# What a Peptidylprolyl Isomerase Asks of a Nanobody

The target is a peptidylprolyl isomerase, shown here as what may be a single domain of the protein.

Target sequence: MGVTKETITPGNGTNYPKPGDTVTMHYTGTLENGKKFDSSRDRNEYFVTKIGVGKVIKGWDEGVPQMSLGERAKLTITPDYGYGAAGVGNGLIPGNATLIFDVELIKIN

Starting binder, a nanobody numbered sequentially along the chain: DVQLQESGGGSVQAGGSLTLSCTASGLNLNTFGNGWYRQAPGKERELIATIGPAEHAPYKDSVQGRFIITRDNTGDNTKSTVTLQMNRLKPEDTAVYYCNTSHLIQYVNTWGQGTRVTVSS

Co-folded model of the target and the binder:
Amino acid sequence: MGVTKETITPGNGTNYPKPGDTVTMHYTGTLENGKKFDSSRDRNEYFVTKIGVGKVIKGWDEGVPQMSLGERAKLTITPDYGYGAAGVGNGLIPGNATLIFDVELIKIN
Amino acid sequence: DVQLQESGGGSVQAGGSLTLSCTASGLNLNTFGNGWYRQAPGKERELIATIGPAEHAPYKDSVQGRFIITRDNTGDNTKSTVTLQMNRLKPEDTAVYYCNTSHLIQYVNTWGQGTRVTVSS
């Protein structure tokens, strides 16, 4: 329903991000055809953002709070929870794209 | 807010070349999708070239083989530059050229003010 989470590596099962929390993550984003469009892992650089407050795409805002601390998961995000018909990145993510993120929740606050 | 500054526009004879630059202060453009657009008089703004964190996107057919987008990958995270090399210019390339940068995860989308390119017959 917009975003689906499949656990790759379980987290601690007790600490989940809440709206407004700052999360530290790694991610690799691919299109449904497998084409990578971005990865924090390629930059060897954590990604830090507030979650649940509309600073990131809806698929992350709803998917990441389902992850516990230390979890690595695959988020599959439908276009309406991503960038819709317009896409983003000046064509790097096309319109109506399903997004696949391999995400790892490293730290909460 | 991120501010983008385009430079390098001007007048040139057909067949000539120009190099446009797009600089963002305090932001590493390597983490964004960066694009060059142009708007000719009376026309809508059109995307002509894109460069992203992973790889180049295709060029618009009308500029393919003549325009080259590159990004300066120096280690300075306080200033980044995206460049558009325009070769074998034609009068129909006359337009205001704009750079745009948008983040692929966060809702950040910023335009420059534009730089004018005029190509004489």

Every structure and every binding effect below is computed, not measured; plausible as they are, they remain predictions.

## 1. P58F

What happens if the binder's P58, in CDR2, becomes a large aromatic phenylalanine? Predicted binding is weaker with P58F. In the starting design, P58 has no lasting contact with the target, so the mutation takes no known contact away. The model does not settle on a trustworthy placement for the mutant, which leaves no new contacts to read. Phenylalanine is much bulkier than proline, and that extra size may be hard to accommodate here. The starting design remains the running best.

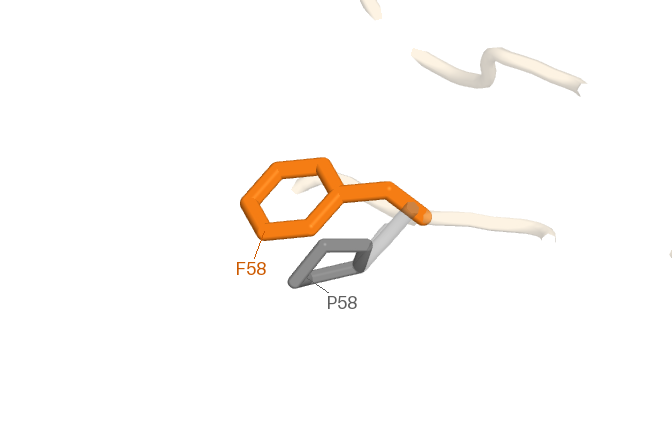
Close-up of P58F laid onto the earlier design's pose, with the old side chain in gray, the new one in orange and blue reserved for target residues, none of which is close enough to be drawn. Dashes in these pictures mark polar contacts in a single prediction; the text follows the consensus of the predictions, so the two can differ.

## 2. G35P

G35 sits in the binder's CDR1, and glycine has no side chain beyond a hydrogen. What does a proline do in its place? With G35P, predicted binding is weaker. The original glycine only grazes N90 of the target, so little direct contact was at stake. The mutant's placement is too uncertain to show what replaces it. A plausible reason is size: proline adds bulk where the binder had almost none. The starting design still stands as the running best.

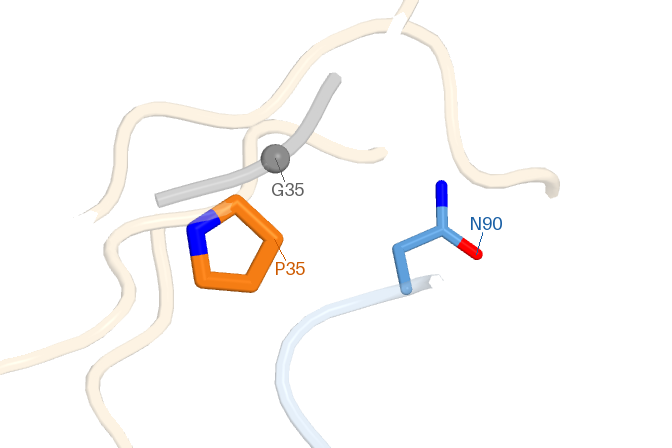
Close-up of G35P, with the target's N90 drawn.

## 3. P53V

Consider P53 in CDR2, which lies against the target's D38. Can valine, another small nonpolar residue, take over with P53V? Predicted binding is weaker for this mutant. The contact between proline and D38 is known from the starting design, but the valine version has no reliable pose, so we cannot say whether that contact survives. The two side chains are alike in polarity and not far apart in size, and the contacts do not explain the loss. The running best is unchanged.

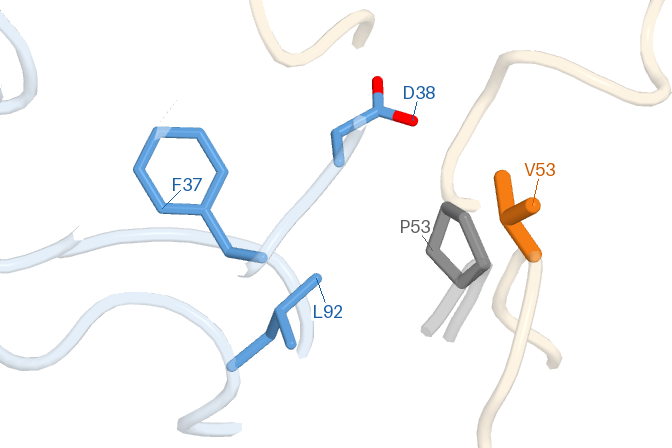
Close-up of P53V, with the target's F37, D38 and L92 drawn.

## 4. Y107E

Y107, in CDR3, rests against V56 and I57 of the target, while its backbone hydrogen-bonds with the backbone of K55. What if the side chain becomes a negatively charged glutamate, Y107E? Predicted binding is weaker. The model gives no dependable view of the mutant's contacts, so the fate of that backbone bond is unknown. The likely cost is in the side chain: tyrosine offers an aromatic surface to two nonpolar target residues, whereas glutamate offers a charge. The starting design is kept again.

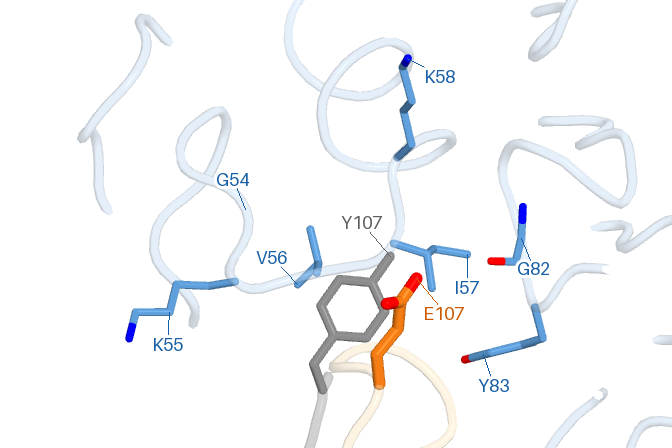
Close-up of Y107E, with the target's G54, K55, V56, I57, K58, G82 and Y83 drawn.

## 5. G33L

Back in CDR1, G33 lies near the target's G89, N90 and L92 but hardly makes contact. What does a leucine do there, in the mutation G33L? Predicted binding is much stronger. The new side chain packs against the target's L92. Other contacts appear too: the backbone of the binder's L47 hydrogen-bonds to N90, P58 now meets L92, and L104 reaches Y83. A reasonable inference is that a nonpolar side chain suits a nonpolar neighbor where glycine had nothing to offer. G33L is carried forward, and this mutant becomes the running best.

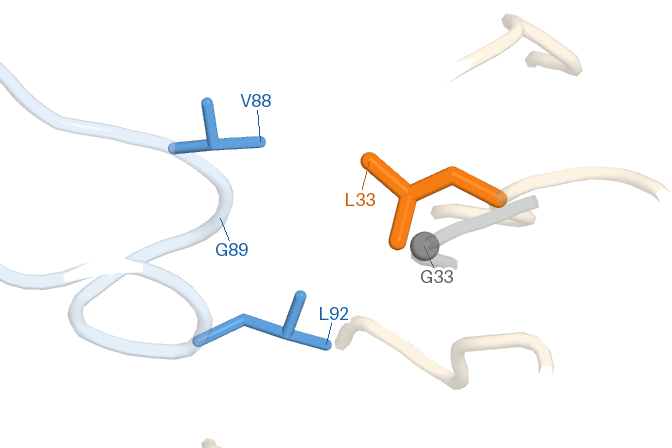
Close-up of G33L, with the target's V88, G89 and L92 drawn.

## 6. L33I

If leucine and isoleucine have the same atoms in a different arrangement, are they interchangeable at position 33? The mutation L33I gives the answer: predicted binding is much weaker. Isoleucine still packs on the target's L92, just as the binder's leucine did, and L104 even picks up a contact with I93. What disappears is the hydrogen bond from L47's backbone to N90. That loss may contribute, but neither size nor polarity separates the two side chains, so the contacts give only a partial account. L33 stays in the running best.

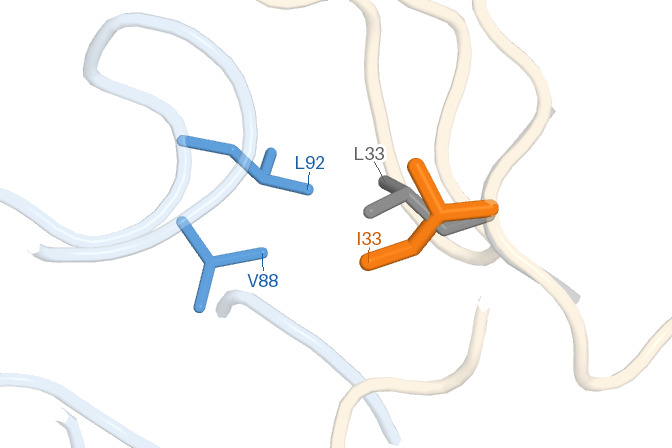
Close-up of L33I, with the target's V88 and L92 drawn.

## 7. L104R

Now to the tip of the binder's CDR3. In the running best, L104 packs among F37, D38, Y83, V88 and L92 of the target, and its backbone hydrogen-bonds to Y83. What if it becomes a long, positively charged arginine, L104R? Predicted binding is much weaker. D38 might look like a partner for the new charge, yet the model offers no credible pose in which to check for one. Most of the old neighbors are nonpolar or aromatic, so charge is a likely reason for the poor result. The running best keeps L104.

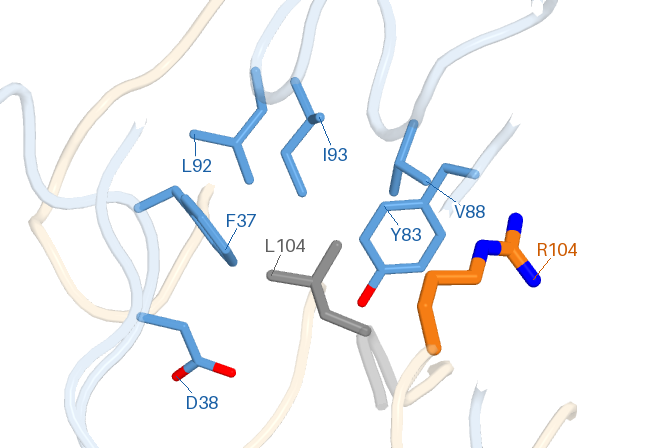
Close-up of L104R, with the target's F37, D38, Y83, V88, L92 and I93 drawn.

## 8. L104V

Suppose the side chain at 104 stays nonpolar and merely shrinks, as in L104V. Is that enough? No: predicted binding is much weaker. Valine touches the target's F37, D38 and I93, but the packing on Y83, V88 and L92 is gone, along with the backbone hydrogen bond to Y83. H103's backbone now bonds to Y83 instead. Elsewhere, L47's backbone bond to N90, P58's contact with L92 and Q106's hydrogen bond to T49 all vanish. Valine's smaller size probably leaves part of leucine's contact surface unfilled. This mutant is not carried forward.

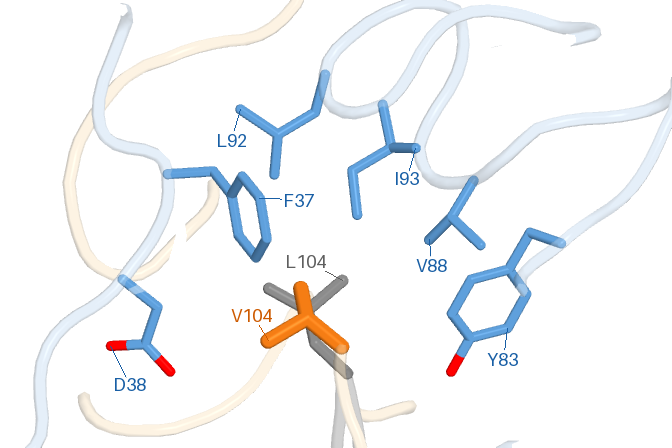
Close-up of L104V, with the target's F37, D38, Y83, V88, L92 and I93 drawn.

## 9. Q106G

How much does the side chain of Q106, in CDR3, contribute? The mutation Q106G removes it, and predicted binding is much weaker. In the running best, this glutamine packs on the target's F47 and T49, while its side chain hydrogen-bonds to T49 and to the backbone of V48. Glycine is left with only a faint touch on K55 and V56. Nearby, P58 loses L92, and L104 loses its packing on Y83 and L92. The simplest inference is that the polar side chain was doing useful work. The running best retains Q106.

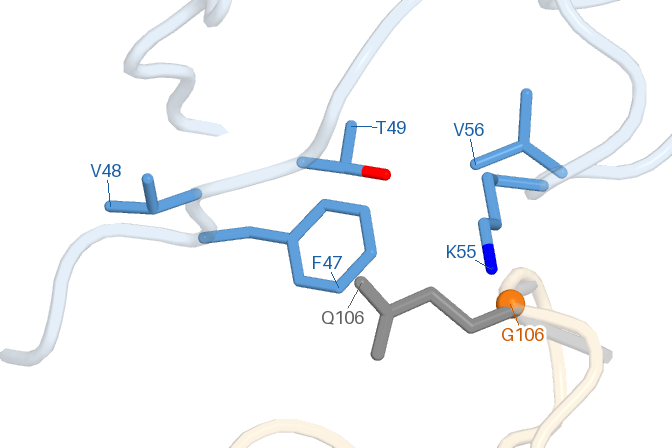
Close-up of Q106G, with the target's F47, V48, T49, K55 and V56 drawn.

## 10. L33Y

Position 33 has now been seen with glycine, leucine and isoleucine. What about something larger and aromatic, with a hydroxyl at its end? With L33Y, predicted binding is much weaker. Leucine's contact with the target's L92 is the one at risk, but the tyrosine mutant has no pose firm enough to tell whether it is kept. Tyrosine is both larger and more polar than leucine, and either property could be the problem. Leucine remains at 33 in the running best.

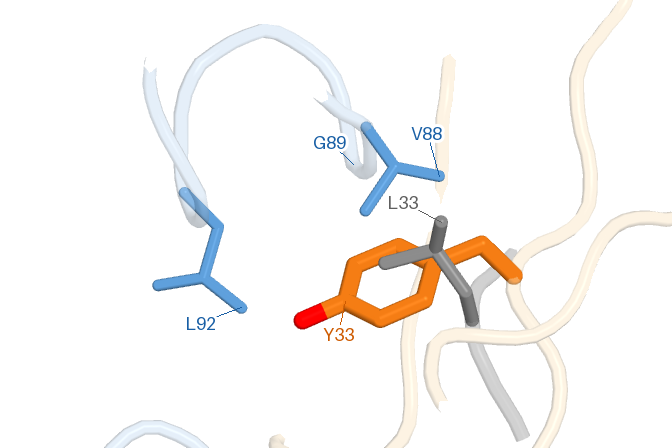
Close-up of L33Y, with the target's V88, G89 and L92 drawn.

## 11. S102L

S102 is a CDR3 residue with no lasting contact with the target. Does it matter if this small polar serine becomes a leucine, S102L? Predicted binding is stronger. The new side chain only brushes the target's V88, which is slim evidence for such a gain. Around it, contacts shift: Y107 moves onto Y83 and leaves G54, L104 gives up L92, and Q106 no longer packs on T49. The contacts do not really explain the improvement. S102L nevertheless joins G33L, and the mutant with both is the new running best.

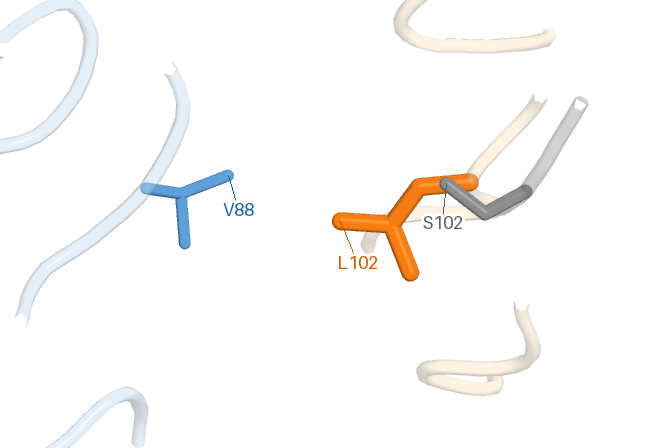
Close-up of S102L, with the target's V88 drawn.

## 12. P53E

Return to P53, beside the target's D38. What would a negative charge do there, given that R43 is also within reach? For P53E, predicted binding is weaker. The glutamate does form a salt bridge with R43, but it also sits near D38 and D42, which carry the same negative charge. Meanwhile A54 loses its contact with F37, and H56 loses its packing on K35. Repulsion from the two aspartates may well offset the attraction to R43. P53 stays in the running best.

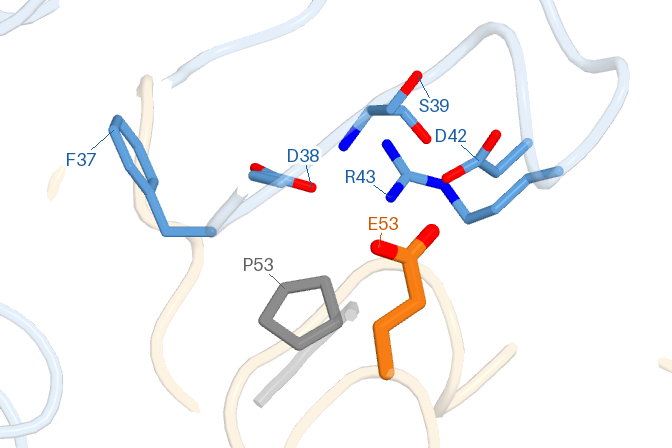
Close-up of P53E, with the target's F37, D38, S39, D42 and R43 drawn.

## 13. I105L

The binder's I105, in CDR3, is surrounded by Y27, F47, V56, W60 and F101 of the target, and its backbone pairs with that of I57. Could leucine fill the same place, as I105L? Predicted binding is weaker. Leucine keeps the backbone bond and most of the neighbors, exchanging V56 for I57, while L104 loses its packing on Y83. Since the two side chains match in size and polarity, this pocket may be sensitive to shape, though the contact changes are modest. The running best is unaltered.

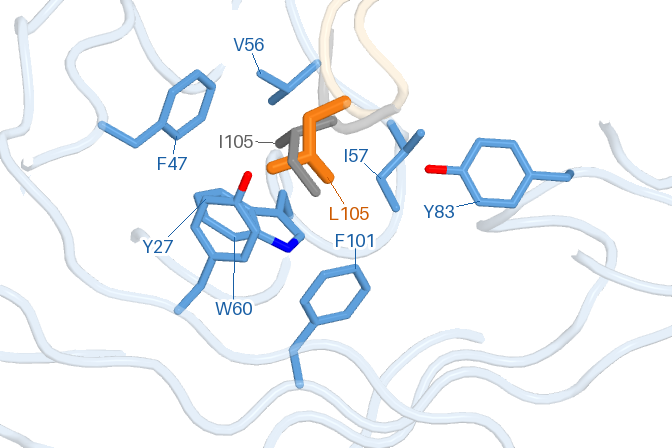
Close-up of I105L, with the target's Y27, F47, V56, I57, W60, Y83 and F101 drawn.

## 14. L33F

Would an aromatic ring without tyrosine's hydroxyl do better at position 33? The mutation L33F tests this, and predicted binding is much weaker. In the running best, L33 packs on the target's V88 and L92; phenylalanine holds on to L92 only. N30 gains a hydrogen bond to E45, but L47's backbone bond to N90 is lost, as are T50's contact with G89 and P53's with D38. Since the hydroxyl is absent here, the ring's bulk is a likelier culprit than polarity. Leucine is retained.

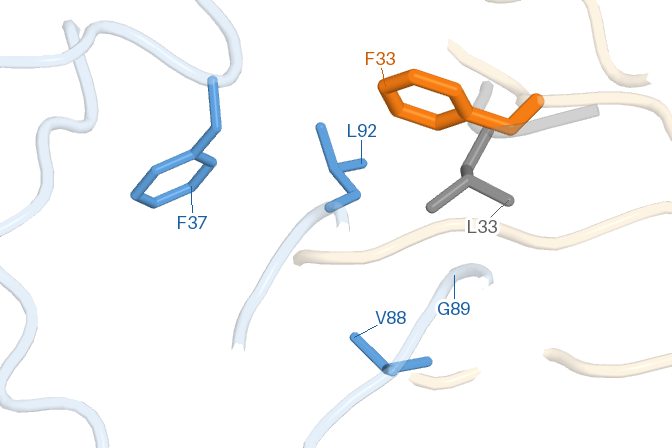
Close-up of L33F, with the target's F37, V88, G89 and L92 drawn.

## 15. I105P

What if I105 gives way to proline, a smaller nonpolar residue? Predicted binding is much weaker with I105P. The backbone bond with I57 survives, and so does packing on the target's Y27, F47 and W60, but V56 and F101 are no longer touched. The neighbors shift as well: L104's backbone bonds to Y27 rather than Y83, A54 leaves F37, and H103 leaves F47. Proline's smaller side chain probably fills the pocket less well. The running best still carries I105.

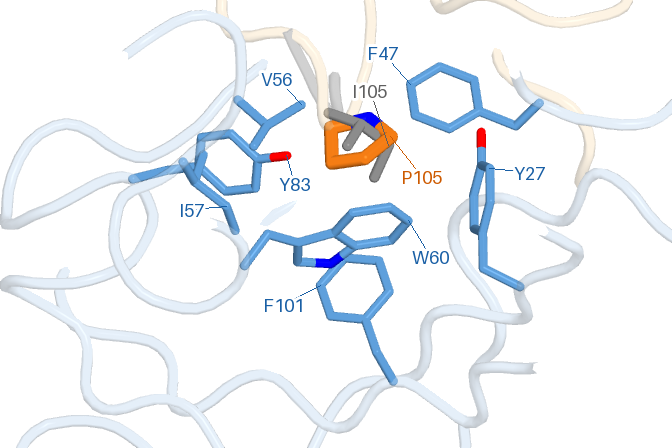
Close-up of I105P, with the target's Y27, F47, V56, I57, W60, Y83 and F101 drawn.

## 16. L104R

The surroundings of L104 have changed since S102L came in: it now packs on Y83 alone, with its backbone still hydrogen-bonded to that residue. Does arginine fare differently in this setting? With L104R, predicted binding is again much weaker. As before, no trustworthy pose emerges, so the new contacts stay unknown. The same inference holds in both backgrounds: a charged side chain is a poor substitute for a nonpolar one here. L104 is kept.

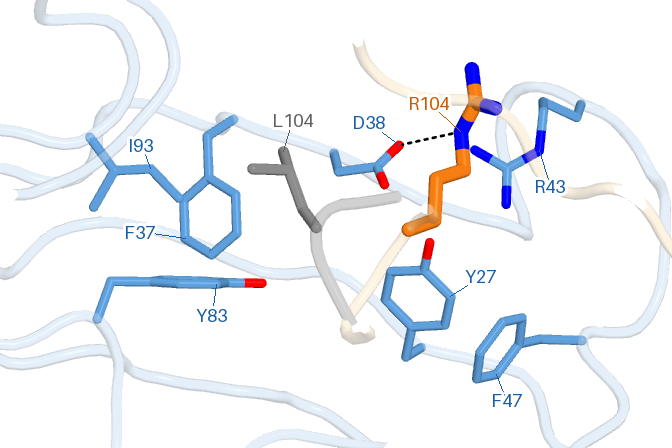
Close-up of L104R in the later background, with the target's Y27, F37, D38, R43, F47, Y83 and I93 drawn.

## 17. Y107F

Tyrosine and phenylalanine differ by one hydroxyl. Does Y107 need it? With Y107F, predicted binding is about the same. In the running best, Y107 packs on the target's Y83; phenylalanine does likewise and also reaches V88. No hydrogen bond from the hydroxyl to the target was present, so it is unsurprising that little changes when it goes. The aromatic ring appears to be the part that counts. With no gain to bank, the running best keeps Y107.

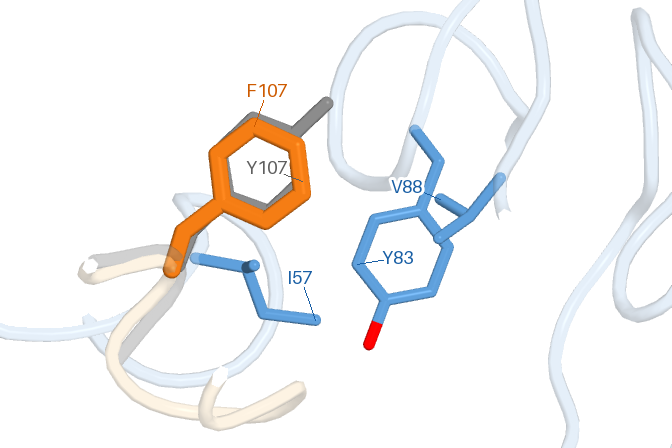
Close-up of Y107F, with the target's I57, Y83 and V88 drawn.

## 18. Q106Y

If removing the side chain at 106 is one test, enlarging it is another. What does Q106Y do? Predicted binding is weaker. The glutamine packs on the target's F47 and hydrogen-bonds to T49. Tyrosine packs more widely, on F47, T49, K55 and V56, and the binder's L33 gains G89, yet the hydrogen bond to T49 is gone. As with glycine at this position, losing that polar link is a plausible reason, and here the added packing does not make up for it. Q106 remains.

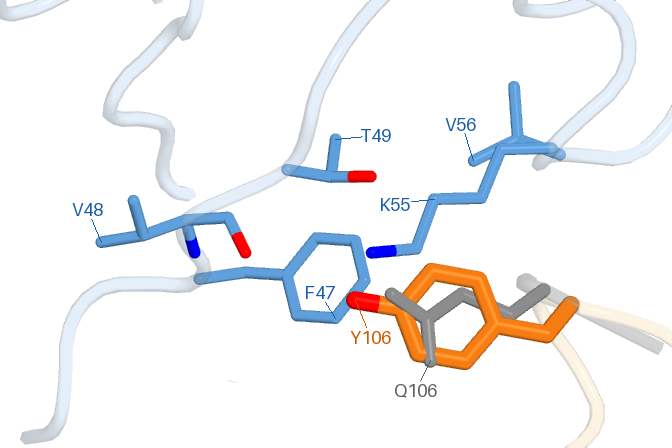
Close-up of Q106Y, with the target's F47, V48, T49, K55 and V56 drawn.

## 19. L104W

Valine is smaller than leucine at 104, and arginine is charged. What of tryptophan, nonpolar for the most part but far larger? For L104W, predicted binding is much weaker. The leucine's packing on Y83 and its backbone bond to the same residue are the contacts at stake, and the mutant has no reliable pose to show what becomes of them. Tryptophan's size is the probable obstacle. The running best stands unchanged.

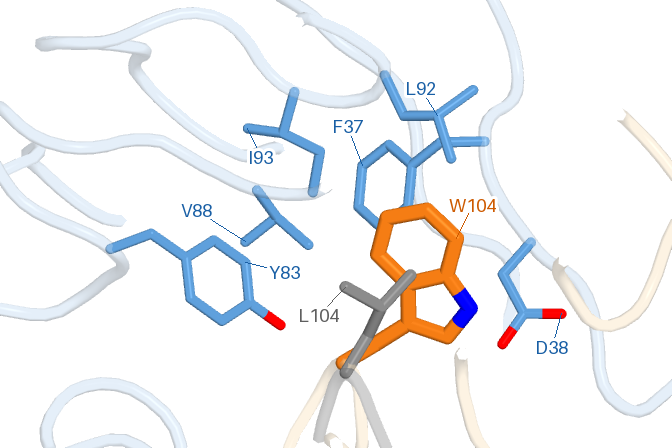
Close-up of L104W, with the target's F37, D38, Y83, V88, L92 and I93 drawn.

The overall best is therefore the starting nanobody with G33L and S102L. Its predicted binding is much stronger than the starting design's, and its modelled interface carries moderate confidence.

Final binder: DVQLQESGGGSVQAGGSLTLSCTASGLNLNTFLNGWYRQAPGKERELIATIGPAEHAPYKDSVQGRFIITRDNTGDNTKSTVTLQMNRLKPEDTAVYYCNTLHLIQYVNTWGQGTRVTVSS

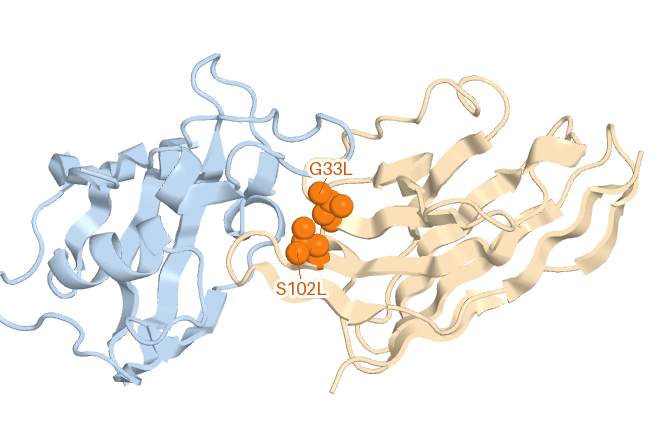
The whole final complex, with the target in pale blue, the binder in pale orange and the side chains that differ from the start shown as orange spheres.

## What this target wants from a binder

The predictions favor a nonpolar core built from CDR1 and CDR3. Position 33 calls for leucine, set against the target's V88 and L92. Glycine leaves the spot empty, phenylalanine and tyrosine are probably too bulky, and even isoleucine does poorly, for reasons the contacts only partly show.

Position 104 also favors leucine, near Y83. Valine seems too small, tryptophan too large and arginine unsuitable in either background. Next to it, I105 fills a largely aromatic pocket formed by Y27, F47, W60 and F101, with V56 alongside. Leucine is a weaker substitute there, and proline a much weaker one.

Position 106 wants a side chain that can pack on F47 and hydrogen-bond to T49. Glutamine does both, while glycine and tyrosine each lose the bond. Position 107 wants an aromatic ring, with or without the hydroxyl; glutamate was weaker, though it was tried only in the starting design.

In CDR2, P53 is best left alone: valine was weaker for unclear reasons, and glutamate brings a negative charge close to D38 and D42. Replacing P58 with phenylalanine, or G35 with proline, was also unfavorable, though without a clear pose to say why. Leucine at 102 is favored, but its faint contact with V88 does not explain the benefit, so it is a result to use rather than a rule to generalize.